The target is a DUF3562 domain-containing protein from Mycobacteriaceae, with this sequence: MAAKTEEQVFTEIETRLTAKFADLPPARVTTVIDGARQQFAGSPIRDFVPLLVERRAEQELARLLADDAAR

The starting binder is a nanobody (VHH): EVQLVESGGGLVQPGGSLTLSCAASGFTFSTYIMAWYRQAPGKKRELVAGILDDGTKIYMDSVKGRFTISRDNAKNSVYLQMNSLRAEDTAVYYCAALDFRPGVRSSVTVYWGQGTLVTVSS

Structure prediction before any mutation:
């Protein structure tokens, strides 16, 4: 079994966050994750990037869900 | 000036324990990710454990359950408790400080200590 690549880790993150935020369209979840990934694209140290992306994406998705509920 | 000073390395038998310490100065410690990396002879430096500003911890698979990272923001210090040591844990261990502050530029600044040697030998 090969070690997980960064892309495999992000596929898992997308699966988890799509399930957690099932009330949002899956395409919006993907867009938020992609935006968060871009914030760390230049990082020379990659070990923490998936954790930081998931943290930021989750915070943004929670904000978006709250905004949608207030409409 | 940023300084990271590791201590606590030494020679230990397999199954033994060591505690590594890293004293930090020259930056706002509580906002940085702190980490331990190690480099064995002929190998690349690899992440051992990290602790985020919010206290979230990560570990490489081979050390989970044996090593514990912790930080003390009041003392500007990060620690690595190493239990059940194995020969393959022999390496120079480096403290690292990583700046991933929100709202700062996308690039990351990394500071490294000089390292402390851990030798696990019968």
């Amino acid at each position: 079994m090969a070690a997980k690549t960064e892309e495999q880790v992000f596929t898992e993150i997308e699966t988890r966050l799509t399930a957690k935020f099932a009330d949002l369209p899956p395409a919006r979840v993907t867009t938020v994750i992609d935006g968060a990934r871009q914030q760390f694209a230049g990082s020379p140290i990659r070990d923490f990037v998936p954790l930081l992306v998931e943290r930021r994406a989750e915070q943004e998705l929670a904000r978006l869900l709250a905004d949608d509920a207030a409409r | 000036e940023v300084q990271l000073v590791e201590s606590g390395g030494g020679l230990v038998q397999p199954g033994g324990s060591l505690t590594l310490s890293c004293a930090a100065s020259g930056f706002t410690f509580s906002t940085y990710i702190m980490a331990w990396y190690r480099q064995a002879p002929g190998k690349k430096r690899e992440l051992v454990a990290g602790i985020l500003d919010d206290g979230t911890k990560i570990y490489m698979d081979s050390v989970k359950g044996r090593f514990t990272i912790s930080r003390d923001n009041a003392k500007n210090s990060v620690y690595l408790q190493m239990n059940s040591l194995r020969a393959e844990d022999t390496a120079v261990y480096y403290c690292a400080a990583l700046d991933f502050r929100p709202g700062v530029r996308s690039s990351v600044t990394v500071y490294w200590g000089q390292g402390t040697l851990v030798t696990v030998s019968s």

All structures and binding effects described here are computed rather than measured, and may be mistaken. Residues are numbered sequentially along each chain, without an antibody numbering scheme.

The site on the target runs from a helix ending at Phe40, through a loop from Ala41 to Asp47, into a helix bearing Phe48, Leu51, Leu52 and Arg55. At the start, nonpolar side chains from the binder's framework and all three of its binding loops (CDRs) gather around the target's Phe48. The binder's Tyr37 hydrogen-bonds to the target's Asp47, while the binder's Asp53 and Asp54 form salt bridges with the target's Arg55.

What happens in the first round, when I58W puts a tryptophan in CDR2? The modelled interface deteriorates. The binder's Ile58 rests against the target's Phe48, whereas the tryptophan variant cannot be placed on the target with confidence. A broad, rigid ring may be hard to fit here, though there are no reliable new contacts to confirm it.

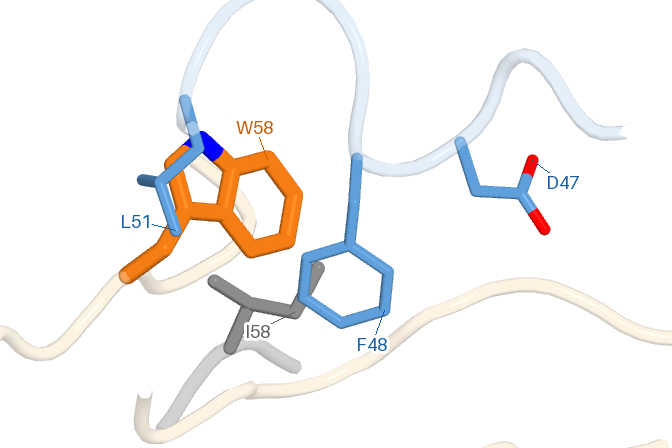
I58W is shown with the old side chain in gray, the new one in orange, and the target's Asp47, Phe48 and Leu51 in blue. Each close-up shows one of several predicted models, with close polar atoms joined by dashes; some don't hold up in repeat predictions, and the text doesn't count them.

How does CDR3 respond to P102A? The modelled interface is about as good as before, and the starting design is kept. The binder's Pro102 only grazes the target's Arg56, and alanine finds no lasting partner. The binder's Val108 also loses contact with the target's Ser43, so neither interaction seems to count for much in this design.

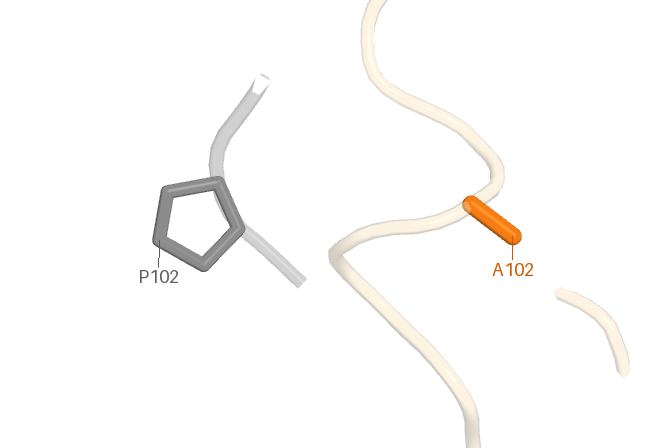
P102A is shown with the old binder laid onto the new pose and no target residue near enough to draw.

What does an added hydroxyl do in F100Y? The mutation is computed to be roughly neutral and is not carried forward. In CDR3, Phe100 lies against the target's Phe40 and Leu52. Tyrosine keeps the Leu52 contact but trades Phe40 for the target's Arg55, which it both touches and hydrogen-bonds. The gain and the loss may cancel.

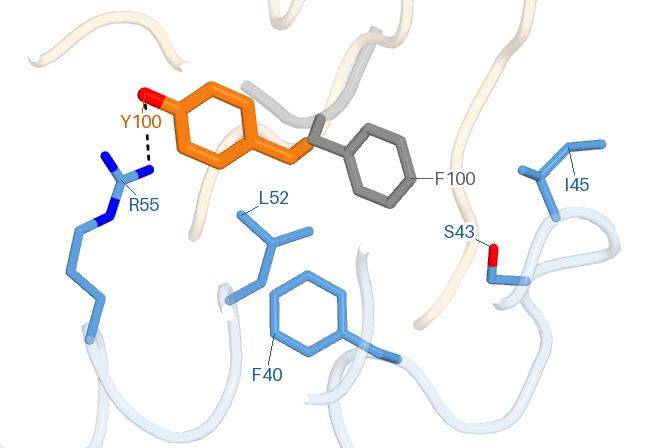
F100Y is shown with the target's Phe40, Ser43, Ile45, Leu52 and Arg55.

What if S106D brings a negative charge into CDR3? The modelled interface hardly changes in quality, so serine stays. The binder's Ser106 just brushes the target's Gln39, while aspartate sits against the target's Gly42. With the position so lightly engaged in this pose, the charge can probably remain in water.

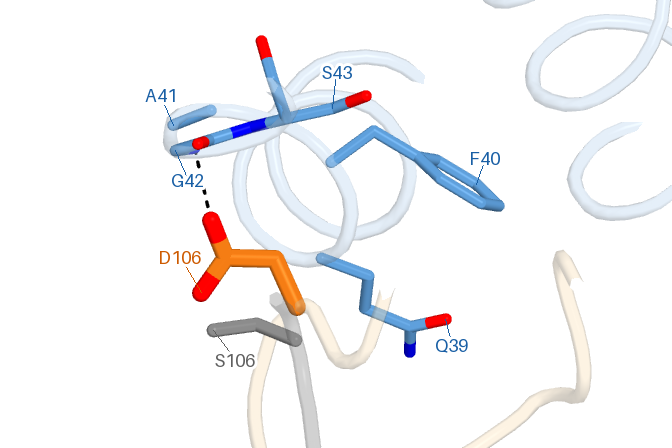
S106D is shown beside the target's stretch from Gln39 to Ser43.

How does A35R, in CDR1, fare? It is computed to be strongly unfavorable. The binder's Ala35 sets its methyl group against the target's Phe48, and with arginine no dependable pose emerges. A long, charged side chain probably finds neither room nor a polar partner beside that ring.

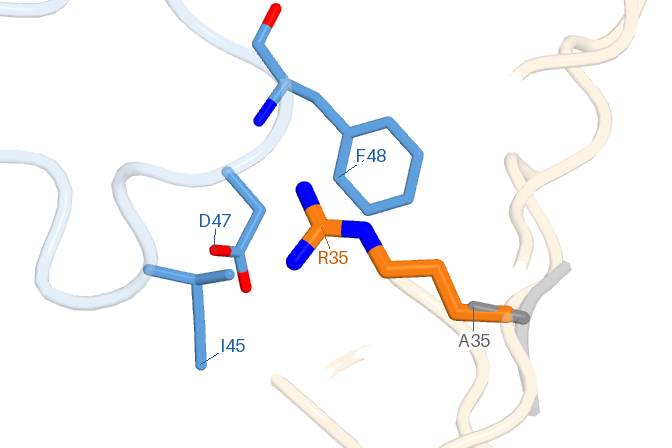
The A35R variant is laid onto the earlier design's pose, near the target's Ile45, Asp47 and Phe48.

What comes of R101K, which exchanges one positive side chain for another in CDR3? The modelled interface improves, making this the best design so far. Neither arginine nor lysine holds a steady contact with the target, but other binder residues shift. Ile58 gains the target's Leu51, Phe100 leaves the target's Phe40 and picks up Ser43 and Ile45, and Val108 lets go of that same Ser43. The benefit appears indirect, perhaps a change in how CDR3 settles.

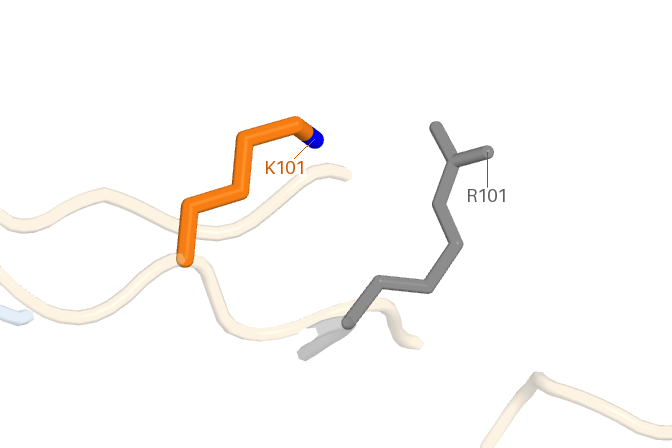
R101K is shown with the old binder laid onto the new pose and no target residue within drawing range.

With Lys101 carried forward, what does S106G do? This mutation is computed to be unfavorable. The binder's Ser106 now leans on the target's Phe40 and hydrogen-bonds to the backbone of Gly42 and Ser43. Glycine offers only a backbone hydrogen bond with Ser43. The binder's Phe100 also loses the target's Ser43, and the binder's Gly103 loses a backbone hydrogen bond to the target's Gln39. Serine's hydroxyl may help hold the two loops together.

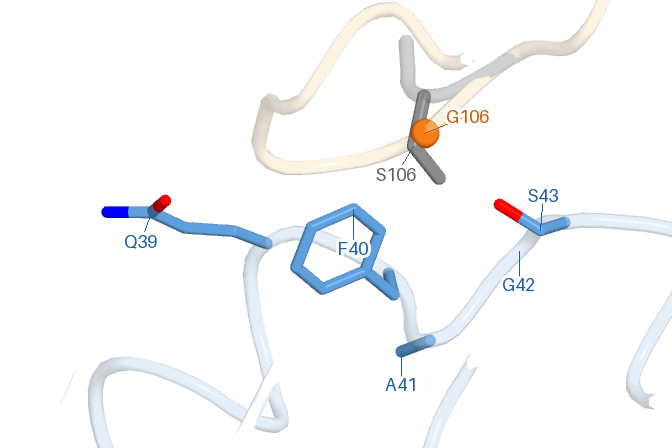
S106G is shown alongside the target's residues Gln39 through Ser43.

What happens when G50D adds an acidic side chain to CDR2? The modelled interface deteriorates sharply. The binder's Gly50 makes only glancing contact with the target's Phe48, and the aspartate variant has no trustworthy placement. Glycine may be useful for the space it leaves, which aspartate would fill with a charge that is costly to bury.

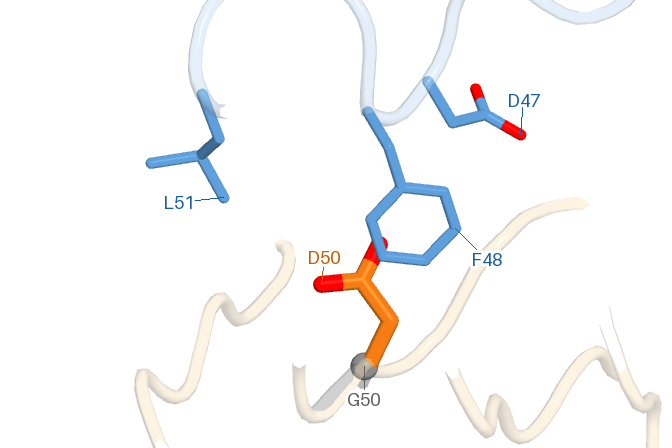
The G50D variant is laid onto the earlier design's pose, by the target's Asp47, Phe48 and Leu51.

And if D53I takes an acidic side chain out of CDR2? The result is computed to be highly unfavorable. The binder's Asp53 forms a salt bridge with the target's Arg55, while isoleucine makes no persistent contact. The binder's Leu52 comes to touch that arginine, but this apparently cannot replace the pairing of opposite charges.

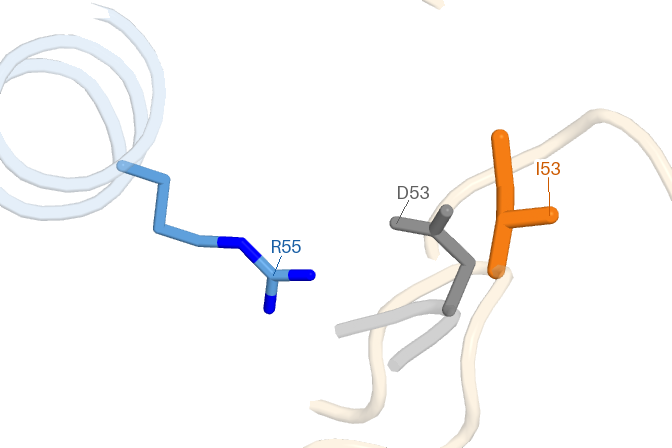
D53I is shown with the target's Arg55.

How does the design take V108K in CDR3? Its modelled interface deteriorates greatly. The binder's Val108 meets the target's nonpolar Pro44 and Ile45, whereas lysine lies along Gly42 and Ser43. Elsewhere in the binder, Phe100 regains the target's Phe40, but Ser106 loses it, and the hydrogen bonds from Ser106 to the target's Gly42 and from Gly103 to its Gln39 disappear. A compact hydrophobic residue seems to suit this patch and to steady its neighbors.

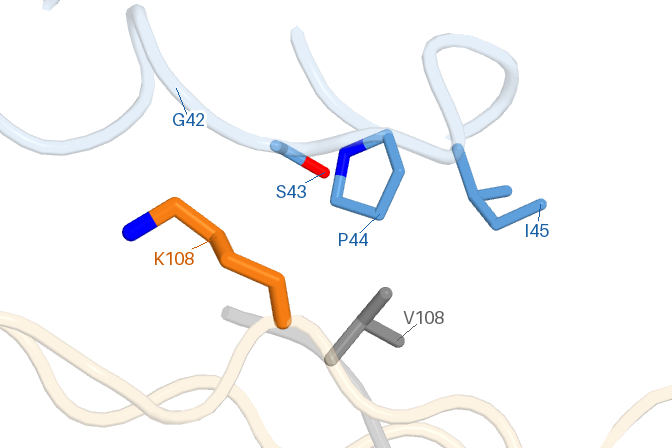
V108K is shown with the target's Gly42, Ser43, Pro44 and Ile45.

What does F100Y do with Lys101 next door? The modelled interface improves, and Tyr100 joins the best design so far. Here the binder's Phe100 contacts the target's Ser43, Ile45, Phe48 and Leu52. Tyrosine keeps them all, adds Phe40 and Val49, and hydrogen-bonds to the backbone of Ile45.

The same mutation is neutral in the starting design, which differs only by R101K. That neighbor plausibly lets the ring sit where its hydroxyl can reach the target's backbone, so a mutation's value can depend on the sequence around it.

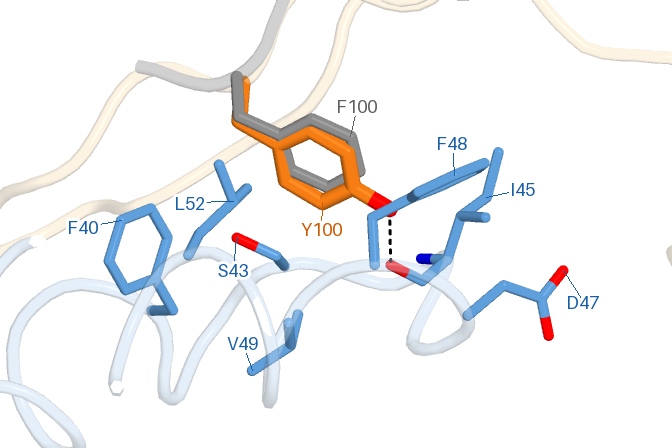
F100Y is shown among the target's Phe40, Ser43, Ile45, Asp47, Phe48, Val49 and Leu52.

What about I58K, a lysine in CDR2? It is computed to be favorable and is carried forward with Tyr100 and Lys101. The binder's Ile58 touches the target's Phe48 and Leu51. Lysine preserves those contacts and adds a hydrogen bond to the backbone of the target's Asp47. Its slender, flexible chain probably does the isoleucine's nonpolar work while presenting a polar tip, without the bulk of tryptophan.

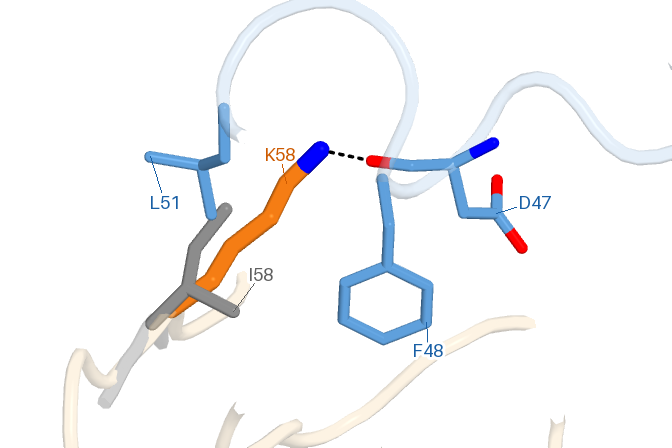
I58K is shown with the target's Asp47, Phe48 and Leu51.

How does L52R work out in the same loop? The modelled interface deteriorates severely. The binder's Leu52 nestles against the target's Phe48 and Leu51, and the arginine variant yields no reliable arrangement of the complex. The likely cause is a charge placed on a hydrophobic surface, possibly compounded by repulsion from the target's Arg55.

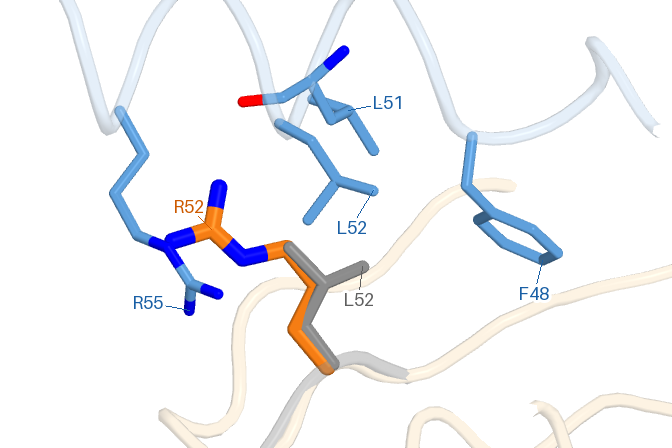
The binder's L52R variant is laid onto the earlier design's pose, with the target's Phe48, Leu51, Leu52 and Arg55.

What follows when Y100H gives CDR3 a histidine ring? The mutation is computed to be very unfavorable. The binder's Tyr100 spans the target's loop and both flanking helices, but histidine retains only the target's Leu52. The binder's Ser106 also loses its packing against the target's Phe40 and Gly42, and its hydrogen bond to Ser43. Histidine is probably too small and polar to fill this space.

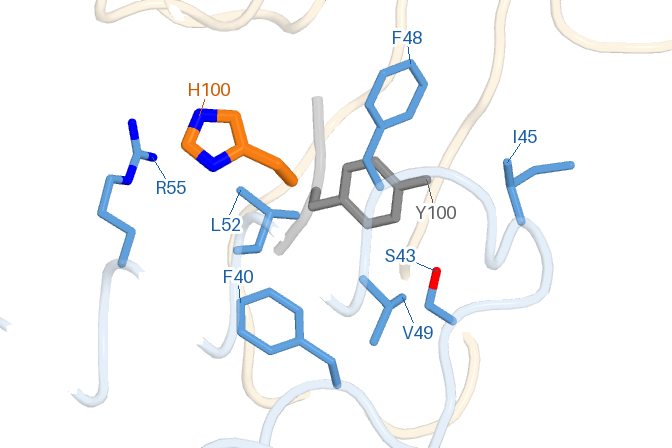
Y100H is shown with the target's Phe40, Ser43, Ile45, Phe48, Val49, Leu52 and Arg55.

What if Y100F returns this position to phenylalanine? The modelled interface deteriorates, though less than with histidine. The ring still meets the target's Ser43, Ile45, Phe48 and Leu52, but the contacts with Phe40 and Val49 go, as does the hydrogen bond to the Ile45 backbone. Because the side chains differ only by a hydroxyl, this round isolates that group's predicted benefit.

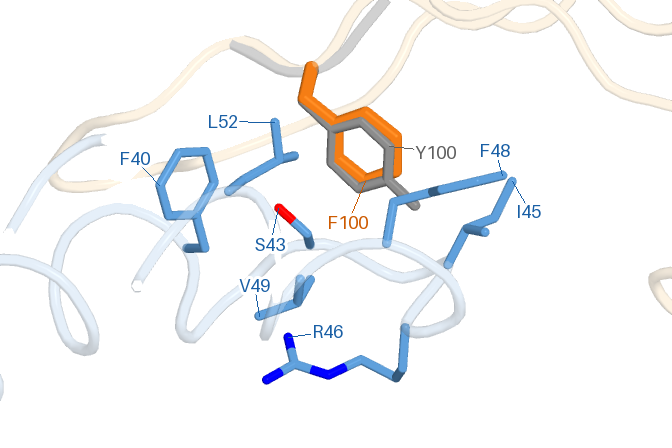
Y100F is shown with the target's Phe40, Ser43, Ile45, Arg46, Phe48, Val49 and Leu52.

How does CDR2 respond to G50W? The change is computed to be strongly unfavorable. The binder's Gly50 skims the target's Phe48, and with tryptophan the binder's placement becomes uncertain. Since an acidic side chain and an aromatic one both fare badly here, lack of room is the simplest shared explanation.

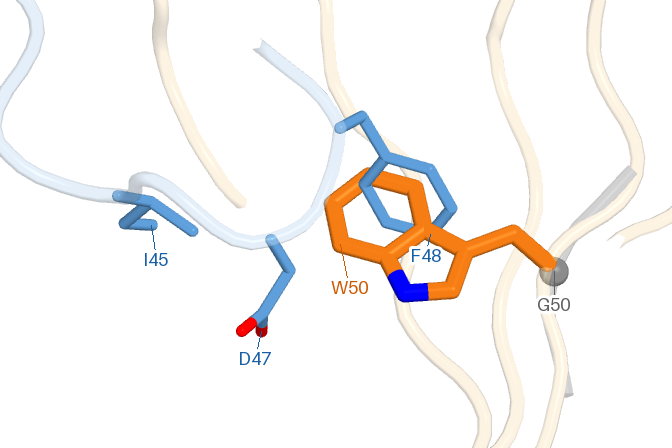
The G50W variant is laid onto the earlier design's pose, beside the target's Ile45, Asp47 and Phe48.

What does the larger ring of Y100W bring? The modelled interface deteriorates by a wide margin. Tryptophan touches only the target's Leu52 and Arg55, giving up the rest of tyrosine's contacts, including its hydrogen bond. The binder's Pro102 parts from the target's Gln39 and Phe40, and the binder's Asp54 no longer packs against Arg55. The fused rings probably cannot fit where tyrosine does.

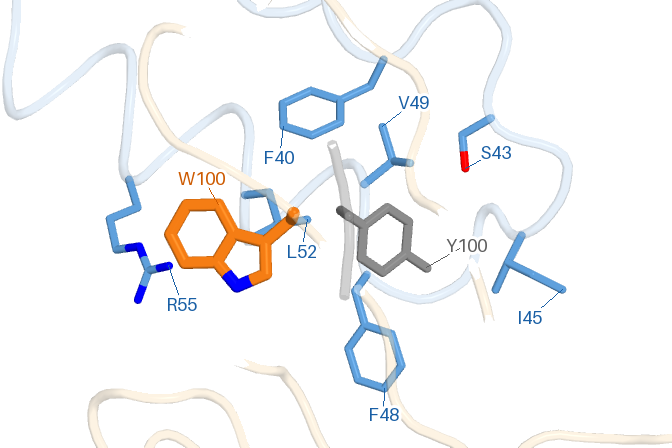
Y100W is shown amid the target's Phe40, Ser43, Ile45, Phe48, Val49, Leu52 and Arg55.

Where does S106K lead? It is computed to be unfavorable. The binder's Ser106 sits against the target's Phe40 and Gly42 and hydrogen-bonds to the backbone of Gly42 and Ser43. Lysine instead bonds to the backbone of the target's Gln38 and lies along Gln39 and Gly42. Together with the glycine result, this suggests that a short polar side chain fits best once the loops are close, as they do not seem to be in the earlier aspartate round.

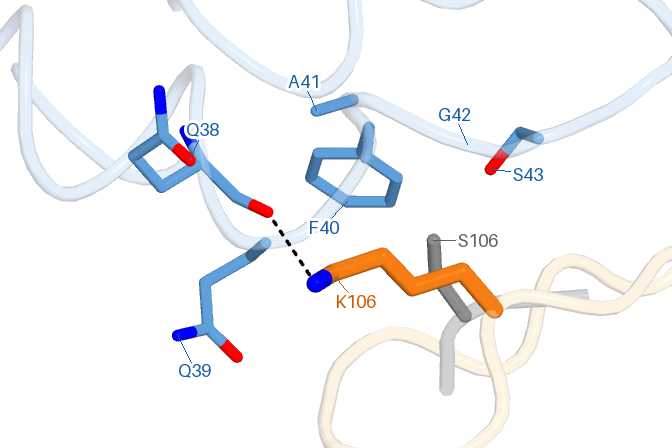
S106K is shown next to the target's residues Gln38 through Ser43.

What is the effect of D54G in CDR2? The modelled interface holds roughly level, and the best design so far keeps its aspartate. The binder's Asp54 rests against the target's Arg55 and forms a salt bridge with it, while glycine scarcely reaches it. The binder's Asp53 may supply the charge pairing that matters, since replacing it is so much more costly.

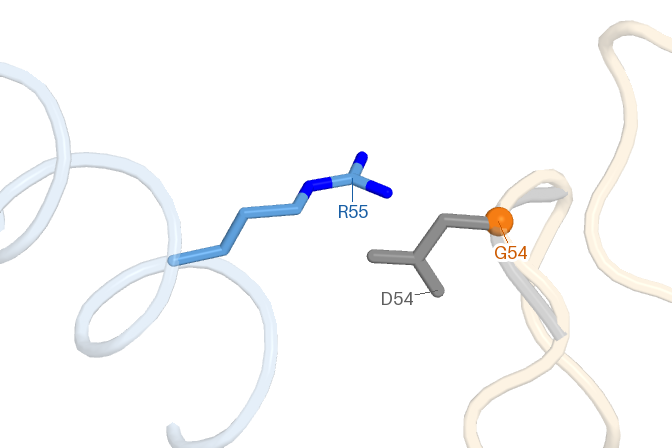
D54G is shown with the target's Arg55.

The best design overall carries I58K, F100Y and R101K, and its modelled interface is confidently predicted and greatly improved over the start. Its sequence is: EVQLVESGGGLVQPGGSLTLSCAASGFTFSTYIMAWYRQAPGKKRELVAGILDDGTKKYMDSVKGRFTISRDNAKNSVYLQMNSLRAEDTAVYYCAALDYKPGVRSSVTVYWGQGTLVTVSS

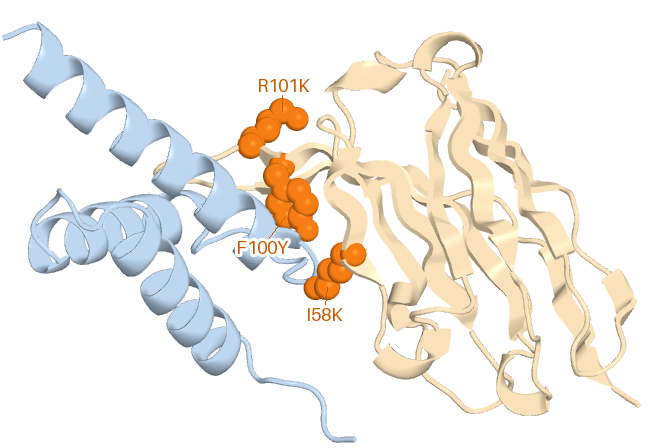
The whole final complex is shown with the target in pale blue, the binder in pale orange, and the side chains that differ from the start as orange spheres.

What, then, does this target want from a binder? The predictions favor a close, nonpolar surround for the target's Phe48, supplied by the binder's Ile33, Ala35, Leu47, Leu52 and Leu98, with Gly50 apparently leaving room. At its edge they favor the binder's Lys58, which combines packing with a hydrogen bond to the target's Asp47 backbone. They also favor an acidic residue at binder position 53 facing the target's Arg55, while position 54 tolerates glycine.

In CDR3, the predictions favor Tyr100 alongside Lys101, with the tyrosine ring among the target's hydrophobic side chains and a hydrogen bond to its Ile45 backbone. They prefer the binder's small, polar Ser106 along the target's loop backbone, and its compact, nonpolar Val108 against the target's Pro44 and Ile45. The binder changes they argue against are arginine at 35 or 52, aspartate or tryptophan at 50, isoleucine at 53, tryptophan at 58, any other aromatic ring at 100, glycine or lysine at 106, and lysine at 108.